# Recognition of a rubrerythrin diiron-binding domain protein by an antibody Fv

The surface covered by this antibody Fv lay on a rubrerythrin diiron-binding domain-containing protein from unclassified Planctomycetota. It comprised a helical face, where leucines and isoleucines sat among charged side chains, and a loop at the C-terminus.

Target sequence: MKDFQVNSSKENDLKILEQALSLEIEAIKRYHEQHDIVKDPEIHTLLEGLHRNEVDHEKIIREHILRLIGSGSDKIGDK

Starting Fv: VH: QVQLVQSGAEVKKPGASVKVSCKASGYTGLLAADHWVRQAPGQGLEWMGYIVPILDYTKYNEKFRGKATMTSDTSASTAYMELSSLRSDDTAVYYCARSNLSKLELEYWGQGTTVTVSS VL: DIVMTQSPSTLSASVGDRVTITCKASQDIDDYLAWYQQKPGKAPKLLISDATTLQSGVPSRFSGSGSGTEFTLTISSLQPDDFATYFCQQYEAFPLTFGQGTKLEIK

Structure prediction before any mutation:
Amino acid sequence: MKDFQVNSSKENDLKILEQALSLEIEAIKRYHEQHDIVKDPEIHTLLEGLHRNEVDHEKIIREHILRLIGSGSDKIGDK
Amino acid sequence: QVQLVQSGAEVKKPGASVKVSCKASGYTGLLAADHWVRQAPGQGLEWMGYIVPILDYTKYNEKFRGKATMTSDTSASTAYMELSSLRSDDTAVYYCARSNLSKLELEYWGQGTTVTVSS
Amino acid sequence: DIVMTQSPSTLSASVGDRVTITCKASQDIDDYLAWYQQKPGKAPKLLISDATTLQSGVPSRFSGSGSGTEFTLTISSLQPDDFATYFCQQYEAFPLTFGQGTKLEIK
Repeated sequence: MKDFQVNSSKENDLKILEQALSLEIEAIKRYHEQHDIVKDPEIHTLLEGLHRNEVDHEKIIREHILRLIGSGSDKIGDK
Repeated sequence: QVQLVQSGAEVKKPGASVKVSCKASGYTGLLAADHWVRQAPGQGLEWMGYIVPILDYTKYNEKFRGKATMTSDTSASTAYMELSSLRSDDTAVYYCARSNLSKLELEYWGQGTTVTVSS
Repeated sequence: DIVMTQSPSTLSASVGDRVTITCKASQDIDDYLAWYQQKPGKAPKLLISDATTLQSGVPSRFSGSGSGTEFTLTISSLQPDDFATYFCQQYEAFPLTFGQGTKLEIK
């Protein structure tokens, strides 16, 4: 049986990043929808800031996913 | 229950192009990878590449770079593969298949699309 | 490219037989190997992942073993539904590659 920790480090890392990406996408969607219905100018500004932050987080997470799947060029499994 | 449904059979002449679609239903995760696999008549399976729709990331088998173009439309849950400059030896069944990005065993398969190239 | 070589190319057997199909990789692929079943006119179906892990809904008479360069698929007691072509596939390195297939026929 293969050592679970060696096999799981890349697999688990991608699963963790997938979960993080999912949460950021949902947050981006929620702030966008709430931004459209909020009337108080200060809360509108707050939601714009929160939306921008989550867009930045989503980009960072995507970059790490791309780095992991491109790491070692043709190699998929972690040895 | 994940289901992949492909577009119908195509008959083409040499030099033409064809675009095959693969519509997914059911949830397979955010980082699904959509693969294309060909099977020439009476032959084995040959991996052509994959696309990860959420990342707009494509990896080709170098054998098919320039021949195949993989795209996706995430709003329609549909992956596409276009074959250009068709030749008679492109005659095959083309499957879409889906894996998760972390492991690339092909868990779900479409029914296949037969592309026939003849003069 | 990692070349996957299956043997035998064709296997004739009877219902109830124990059969073994082998798959050899041209280099070490650890346990990044899957087995597929394909019936005529149908898409392949995933049977085993990671060399030994039986997929949900796959009968327990199927089993896989091996690591490194040599792998086996075993069907402990053939059933009529098992007559098909079997492929191994490695996912250690790109491009993903399949064995040439083993056709399991009724004797």

All structures and binding outcomes described here came from computation, not from experiment. Numbering runs sequentially along each chain rather than by an antibody scheme. Binder residues are marked heavy-chain or light-chain, and the baseline means the best design at that point.

1. Heavy-chain K59L replaced a CDR-H2 lysine that formed a salt bridge with target Asp74. Predicted affinity was essentially unchanged, and the baseline stood. The leucine found no lasting contact, and light-chain Phe94 stopped packing against the same aspartate, which suggested that the bridge contributed little overall.

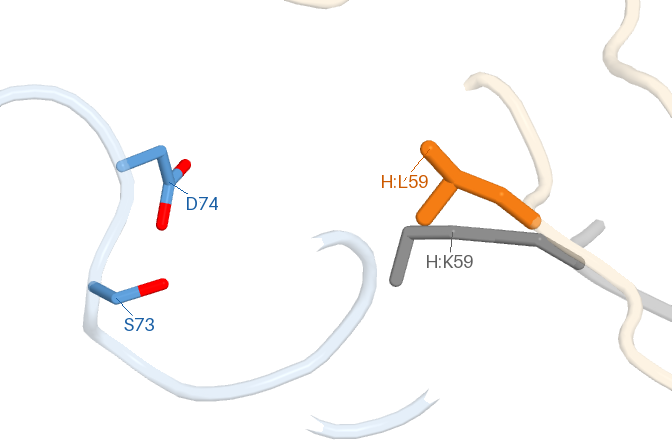
Heavy-chain K59L beside target Ser73 and Asp74, with the old side chain gray, the new one orange and target residues blue. Here and below, any dashes link polar atoms that lie close in one sampled model; only those that persist from model to model count as bonds in the text.

2. Light-chain Y32L exchanged a CDR-L1 tyrosine that rested against target Gly77. The modelled interaction held level, and the substitution was not kept. Leucine only grazed the glycine, while light-chain Asp30 gained a salt bridge to target Lys79, possibly offsetting the loss.

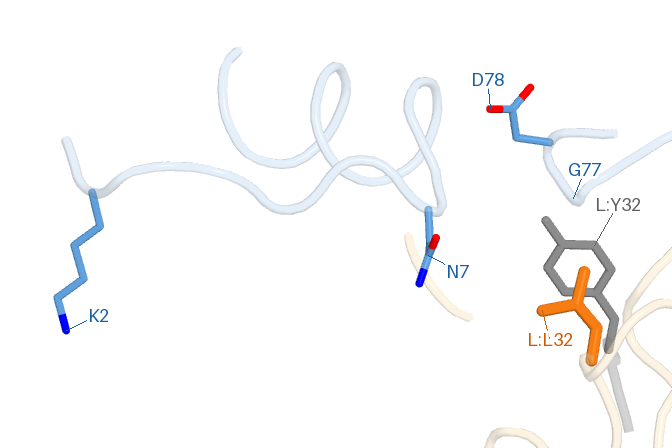
Light-chain Y32L with target Lys2, Asn7, Gly77 and Asp78.

3. In CDR-H3, heavy-chain K103R altered a lysine that packed and paired its charge with target Glu11. Predicted affinity stayed about the same, so lysine remained. Arginine reproduced both contacts, and light-chain Asp30 again bridged to target Lys79. Either positive side chain appeared adequate.

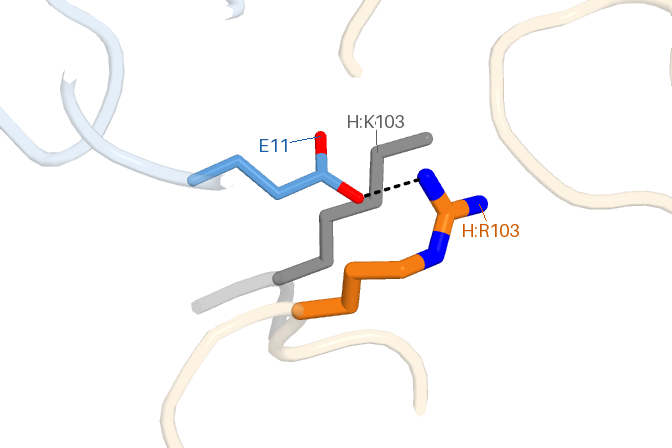
Heavy-chain K103R with target Glu11.

4. Heavy-chain L55N+L101W changed two leucines: the first, in CDR-H2, touched target Arg62, Ile65 and Leu66, and the second, in CDR-H3, touched target Ile69. The modelled interaction became far weaker, and the candidate was dropped. No reliable bound arrangement emerged. A polar amide may have suited the hydrophobic patch poorly, or tryptophan may have crowded it, but neither was tested alone.

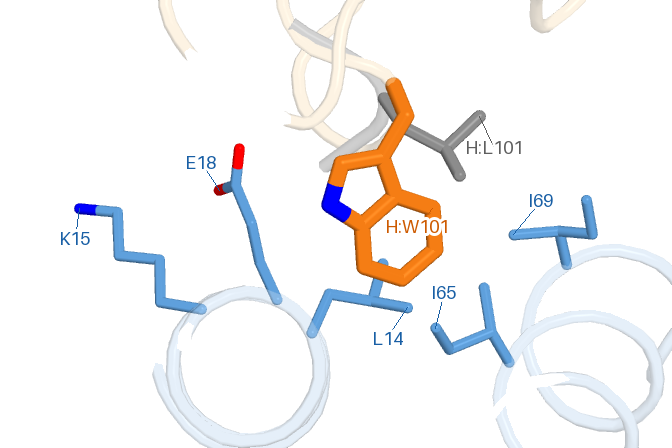
Heavy-chain L101W, laid onto the earlier design's pose, with target Leu14, Lys15, Glu18, Ile65 and Ile69.

5. Light-chain T52S+E92Q replaced a CDR-L2 threonine without stable target contact and a CDR-L3 glutamate whose backbone hydrogen-bonded to those of target Ile76 and Gly77. Predicted affinity was higher, and both substitutions entered the baseline. Glutamine kept those bonds, packed against the glycine and added a hydrogen bond to its backbone. Target Lys79 gained a salt bridge with light-chain Asp31 and packing with light-chain Tyr32. The amide, a hydrogen-bond donor unlike glutamate, offered a plausible explanation, although the two effects were not separated.

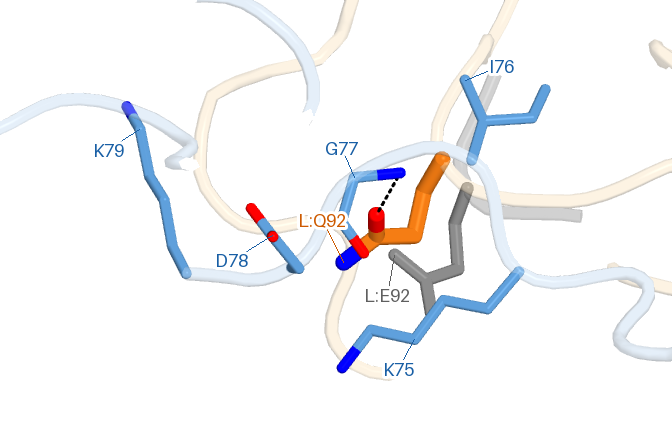
Light-chain E92Q alongside target Lys75 through Lys79.

6. Light-chain F94Y added a hydroxyl to a CDR-L3 residue that lay against target Asp74 and Ile76 and shared a backbone hydrogen bond with the former. The modelled interaction grew stronger, and tyrosine was carried forward. Its contacts matched those of phenylalanine, while heavy-chain Lys59 lost its salt bridge, so the contacts did not explain the gain.

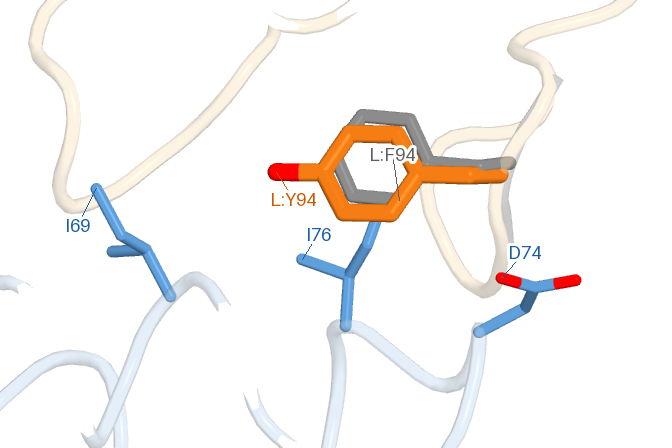
Light-chain F94Y with target Ile69, Asp74 and Ile76.

7. Heavy-chain L30F enlarged a CDR-H1 leucine that covered target Glu18, Leu21, Ser22 and Ile25 and hydrogen-bonded to the glutamate through its backbone. Predicted affinity was far lower, and leucine stayed. Phenylalanine retained the bond but lost packing against the glutamate, while heavy-chain Leu55 gained a backbone bond to target Arg62. The rigid ring may have fitted poorly, though these small shifts hardly explained so large a loss.

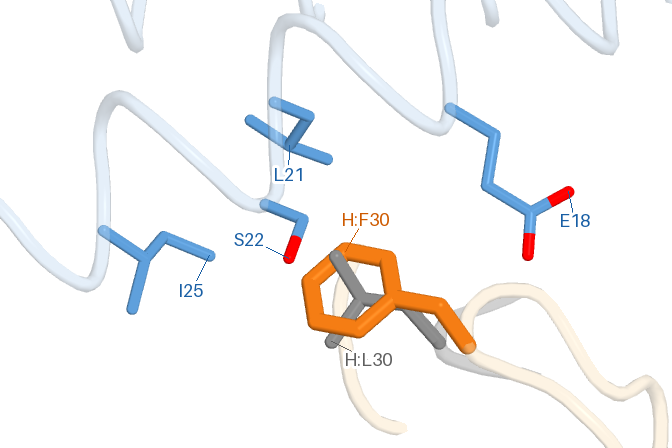
Heavy-chain L30F with target Glu18, Leu21, Ser22 and Ile25.

8. Heavy-chain A33V added bulk at a CDR-H1 position with no persistent target contact. Higher predicted affinity made this candidate the baseline. Valine also stayed clear of the target, but heavy-chain Asn100 now hydrogen-bonded to target Glu18. Fuller packing within the antibody may have positioned CDR-H3 for that bond.

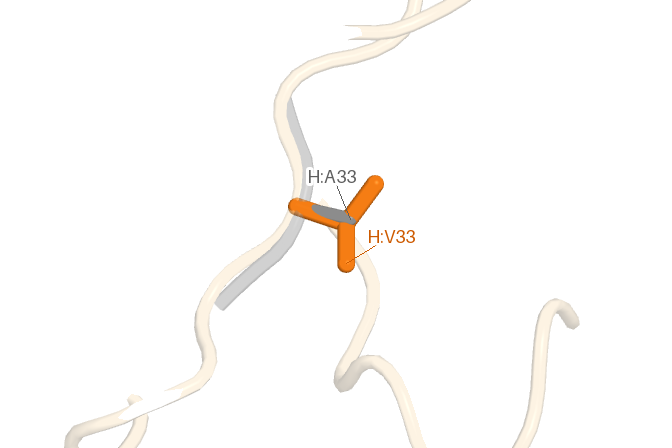
Heavy-chain A33V, with no target residue near enough to draw.

9. Heavy-chain L30P replaced the leucine then touching target Leu21, Ser22 and Ile25 and bonding through its backbone to target Glu18. The modelled interaction scarcely changed, and the baseline was retained. Proline, which has no backbone amide hydrogen, lost the bond and packed against target Glu18 and Leu21. Its compact ring may have compensated by stiffening the loop.

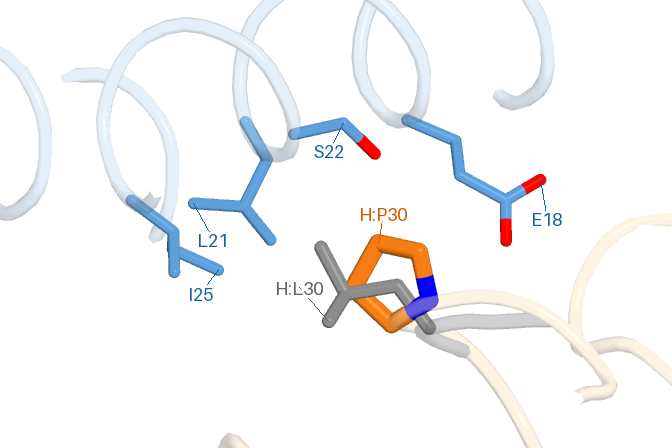
Heavy-chain L30P with target Glu18, Leu21, Ser22 and Ile25.

10. Light-chain Y94F removed the hydroxyl from the tyrosine lying against target Asp74 and Ile76. Predicted affinity came out lower, so tyrosine was kept. Both the packing and the backbone bond survived. Exchanges in both directions thus favored the hydroxyl, perhaps through solvation or loop conformation, without any contact revealing why.

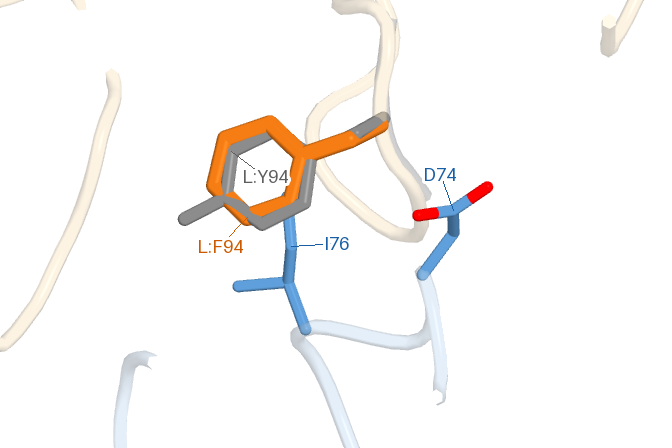
Light-chain Y94F with target Asp74 and Ile76.

11. Heavy-chain L31I substituted an isomer for the CDR-H1 leucine that touched target Glu18 and Ile65 and made a backbone bond to the glutamate. A much weaker modelled interaction ruled it out. Isoleucine kept the glutamate contacts but met target Leu21 instead of Ile65. Neighboring heavy-chain Leu30 lost its hydrogen bond and its packing against target Leu21 and Ser22. Branching closer to the backbone probably shifted the loop, at a cost that new packing elsewhere did not repay.

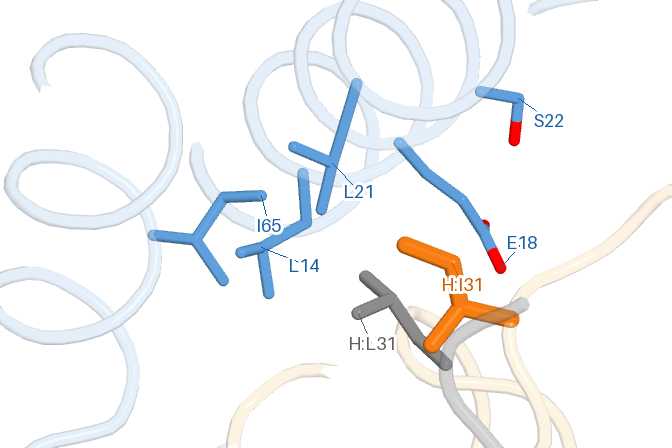
Heavy-chain L31I with target Leu14, Glu18, Leu21, Ser22 and Ile65.

12. Heavy-chain E105V removed a CDR-H3 charge that had no regular partner on the target. The modelled interaction became stronger, and valine joined the baseline. It made no lasting contact either, and light-chain Gln92 lost its packing against target Gly77, leaving the gain unexplained by contacts. An effect on loop shape or electrostatics was possible.

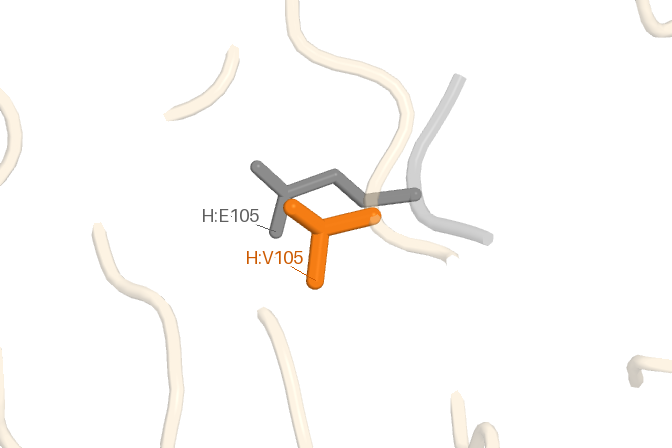
Heavy-chain E105V, with no target residue within drawing range.

13. Light-chain Q92N shortened the glutamine that paired backbones with target Ile76 and Gly77 and made a further hydrogen bond to the glycine. With predicted affinity about equal, glutamine remained. Asparagine preserved the backbone pairing and traded the extra bond for packing against target Lys75, suggesting that this bond was replaceable.

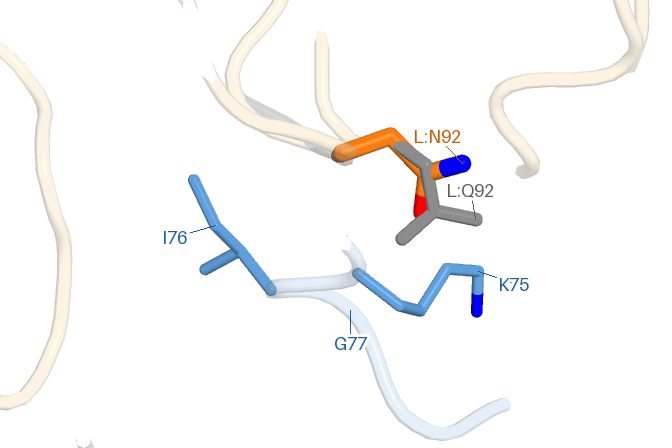
Light-chain Q92N with target Lys75, Ile76 and Gly77.

14. Light-chain A93Y enlarged a CDR-L3 alanine that only brushed target Asp74, Lys75 and Ile76. No appreciable change in the modelled interaction followed, and alanine stayed. Tyrosine leaned on the lysine, while light-chain Gln92 gained packing against target Lys75 and Gly77 but lost its backbone pairing with the latter. These changes may have cancelled out.

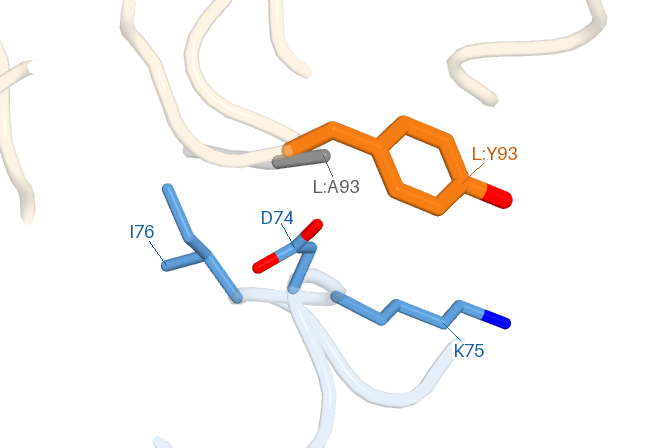
Light-chain A93Y with target Asp74, Lys75 and Ile76.

15. Heavy-chain Y57R replaced a CDR-H2 ring that covered target Leu66 and Ile69. Predicted affinity was lower, and the candidate was set aside. Arginine made only glancing contact with the pair, and heavy-chain Leu101 lost its packing against target Leu14. A charged side chain probably covered this hydrophobic surface less well, outweighing a new hydrogen bond between light-chain Tyr32 and target Asp78.

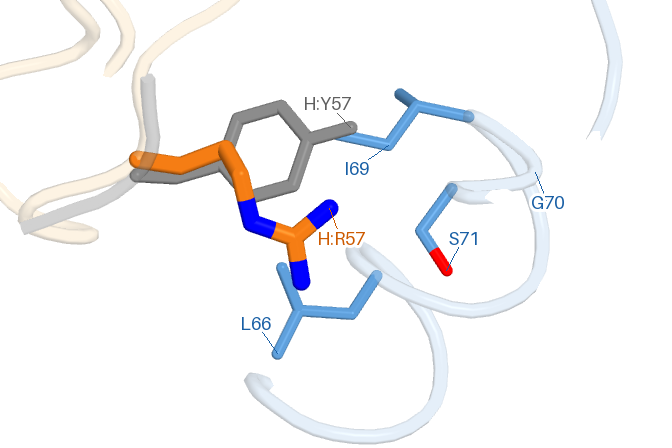
Heavy-chain Y57R with target Leu66, Ile69, Gly70 and Ser71.

16. Heavy-chain L31Y + light-chain Y32D changed the leucine against target Glu18 and Ile65 and the tyrosine against target Gly77 and Lys79. The modelled interaction was far weaker, and neither was adopted. The new tyrosine left target Ile65 for Leu21 and hydrogen-bonded to target Glu18 and Ser22, while the aspartate found no stable partner. Despite some new contacts elsewhere, heavy-chain Leu30 lost the same ones as in candidate 11. This suggested another displacement of CDR-H1, although the lost light-chain packing could also have contributed.

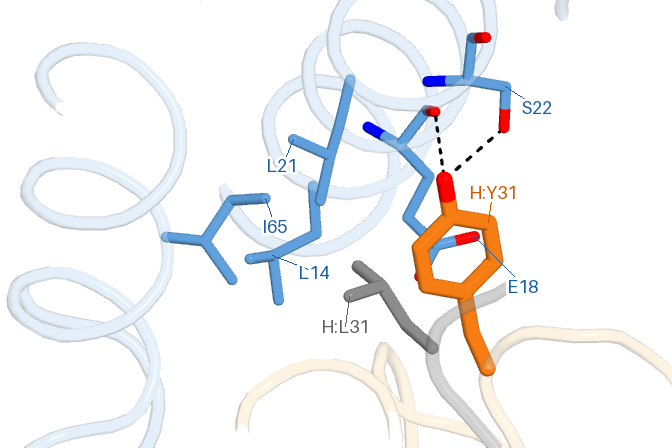
Heavy-chain L31Y with target Leu14, Glu18, Leu21, Ser22 and Ile65.

17. Heavy-chain S102Y put a ring in place of a CDR-H3 serine that touched target Glu11 and Lys15. Lower predicted affinity left the baseline intact. Tyrosine kept both contacts and reached target Leu14, and light-chain Gln92 gained packing, but heavy-chain Asn100 lost its bond to target Glu18. The extra bulk may have pushed CDR-H3 out of position.

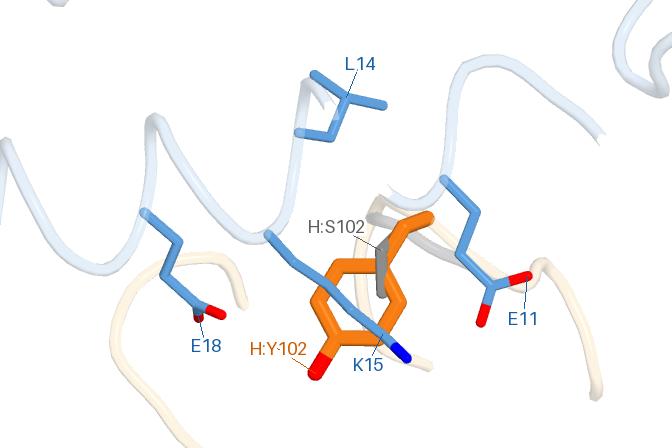
Heavy-chain S102Y with target Glu11, Leu14, Lys15 and Glu18.

18. Light-chain S52W+A93Y enlarged a serine that skimmed target Lys2 and an alanine in marginal contact with target Asp74 through Ile76. Predicted affinity hardly moved, and the pair was not retained. Tryptophan made no consistent contact, while tyrosine and light-chain Gln92 repeated the changes of candidate 14. Bulk at these peripheral sites seemed tolerated but unproductive.

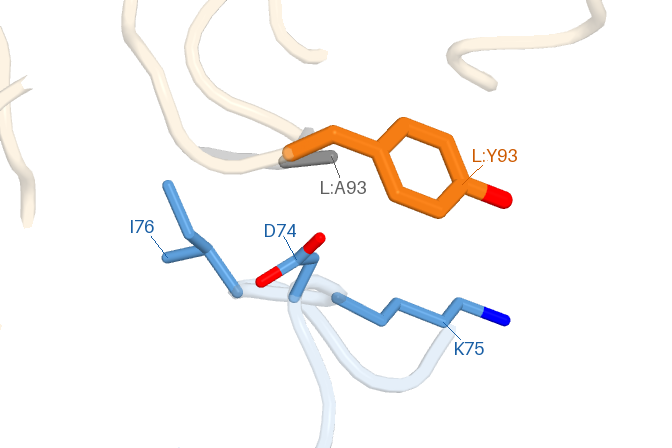
Light-chain A93Y beside target Asp74, Lys75 and Ile76.

The best design overall was candidate 12, carrying heavy-chain A33V+E105V and light-chain T52S+E92Q+F94Y. Its predicted affinity was far higher than that of the starting Fv, and its interface was modelled with moderate confidence.

Final Fv: VH: QVQLVQSGAEVKKPGASVKVSCKASGYTGLLAVDHWVRQAPGQGLEWMGYIVPILDYTKYNEKFRGKATMTSDTSASTAYMELSSLRSDDTAVYYCARSNLSKLVLEYWGQGTTVTVSS VL: DIVMTQSPSTLSASVGDRVTITCKASQDIDDYLAWYQQKPGKAPKLLISDASTLQSGVPSRFSGSGSGTEFTLTISSLQPDDFATYFCQQYQAYPLTFGQGTKLEIK

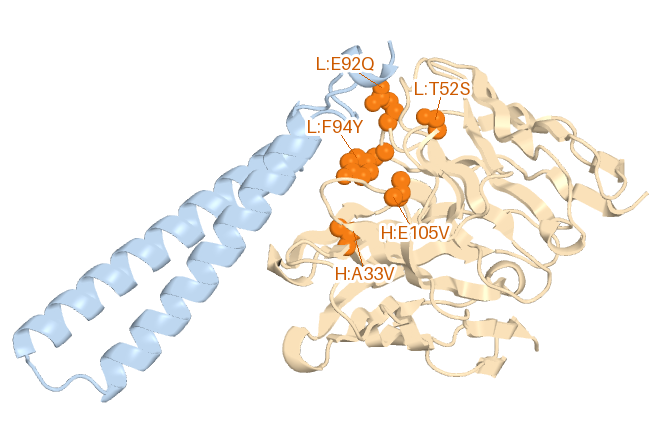
The final complex, with the target pale blue, the binder pale orange and side chains that differ from the start as orange spheres.

On the helical face, the predictions favored closely fitted hydrophobic side chains and hydrogen bonds to target Glu18, supplied by heavy-chain Asn100 and the backbones of heavy-chain Leu30 and Leu31. In the heavy chain, they preferred leucine at 31, leucine or proline at 30, tyrosine at 57 and a small serine at 102, with lysine or arginine at 103 facing target Glu11. Heavy-chain Leu55 and Leu101 completed the hydrophobic cover, though they were only tested together. Valines at heavy-chain 33 and 105 raised predicted affinity, apparently indirectly.

Along the target's C-terminal loop, the favored designs paired their CDR-L3 backbone with the target's, carrying tyrosine at light-chain 94 and a neutral amide at light-chain 92. The predictions argued against aromatic bulk at heavy-chain 30 or 102, altered branching at heavy-chain 31, and arginine over target Leu66 and Ile69. Added contacts did not raise predicted affinity where the hydrogen bonding around target Glu18 was disturbed.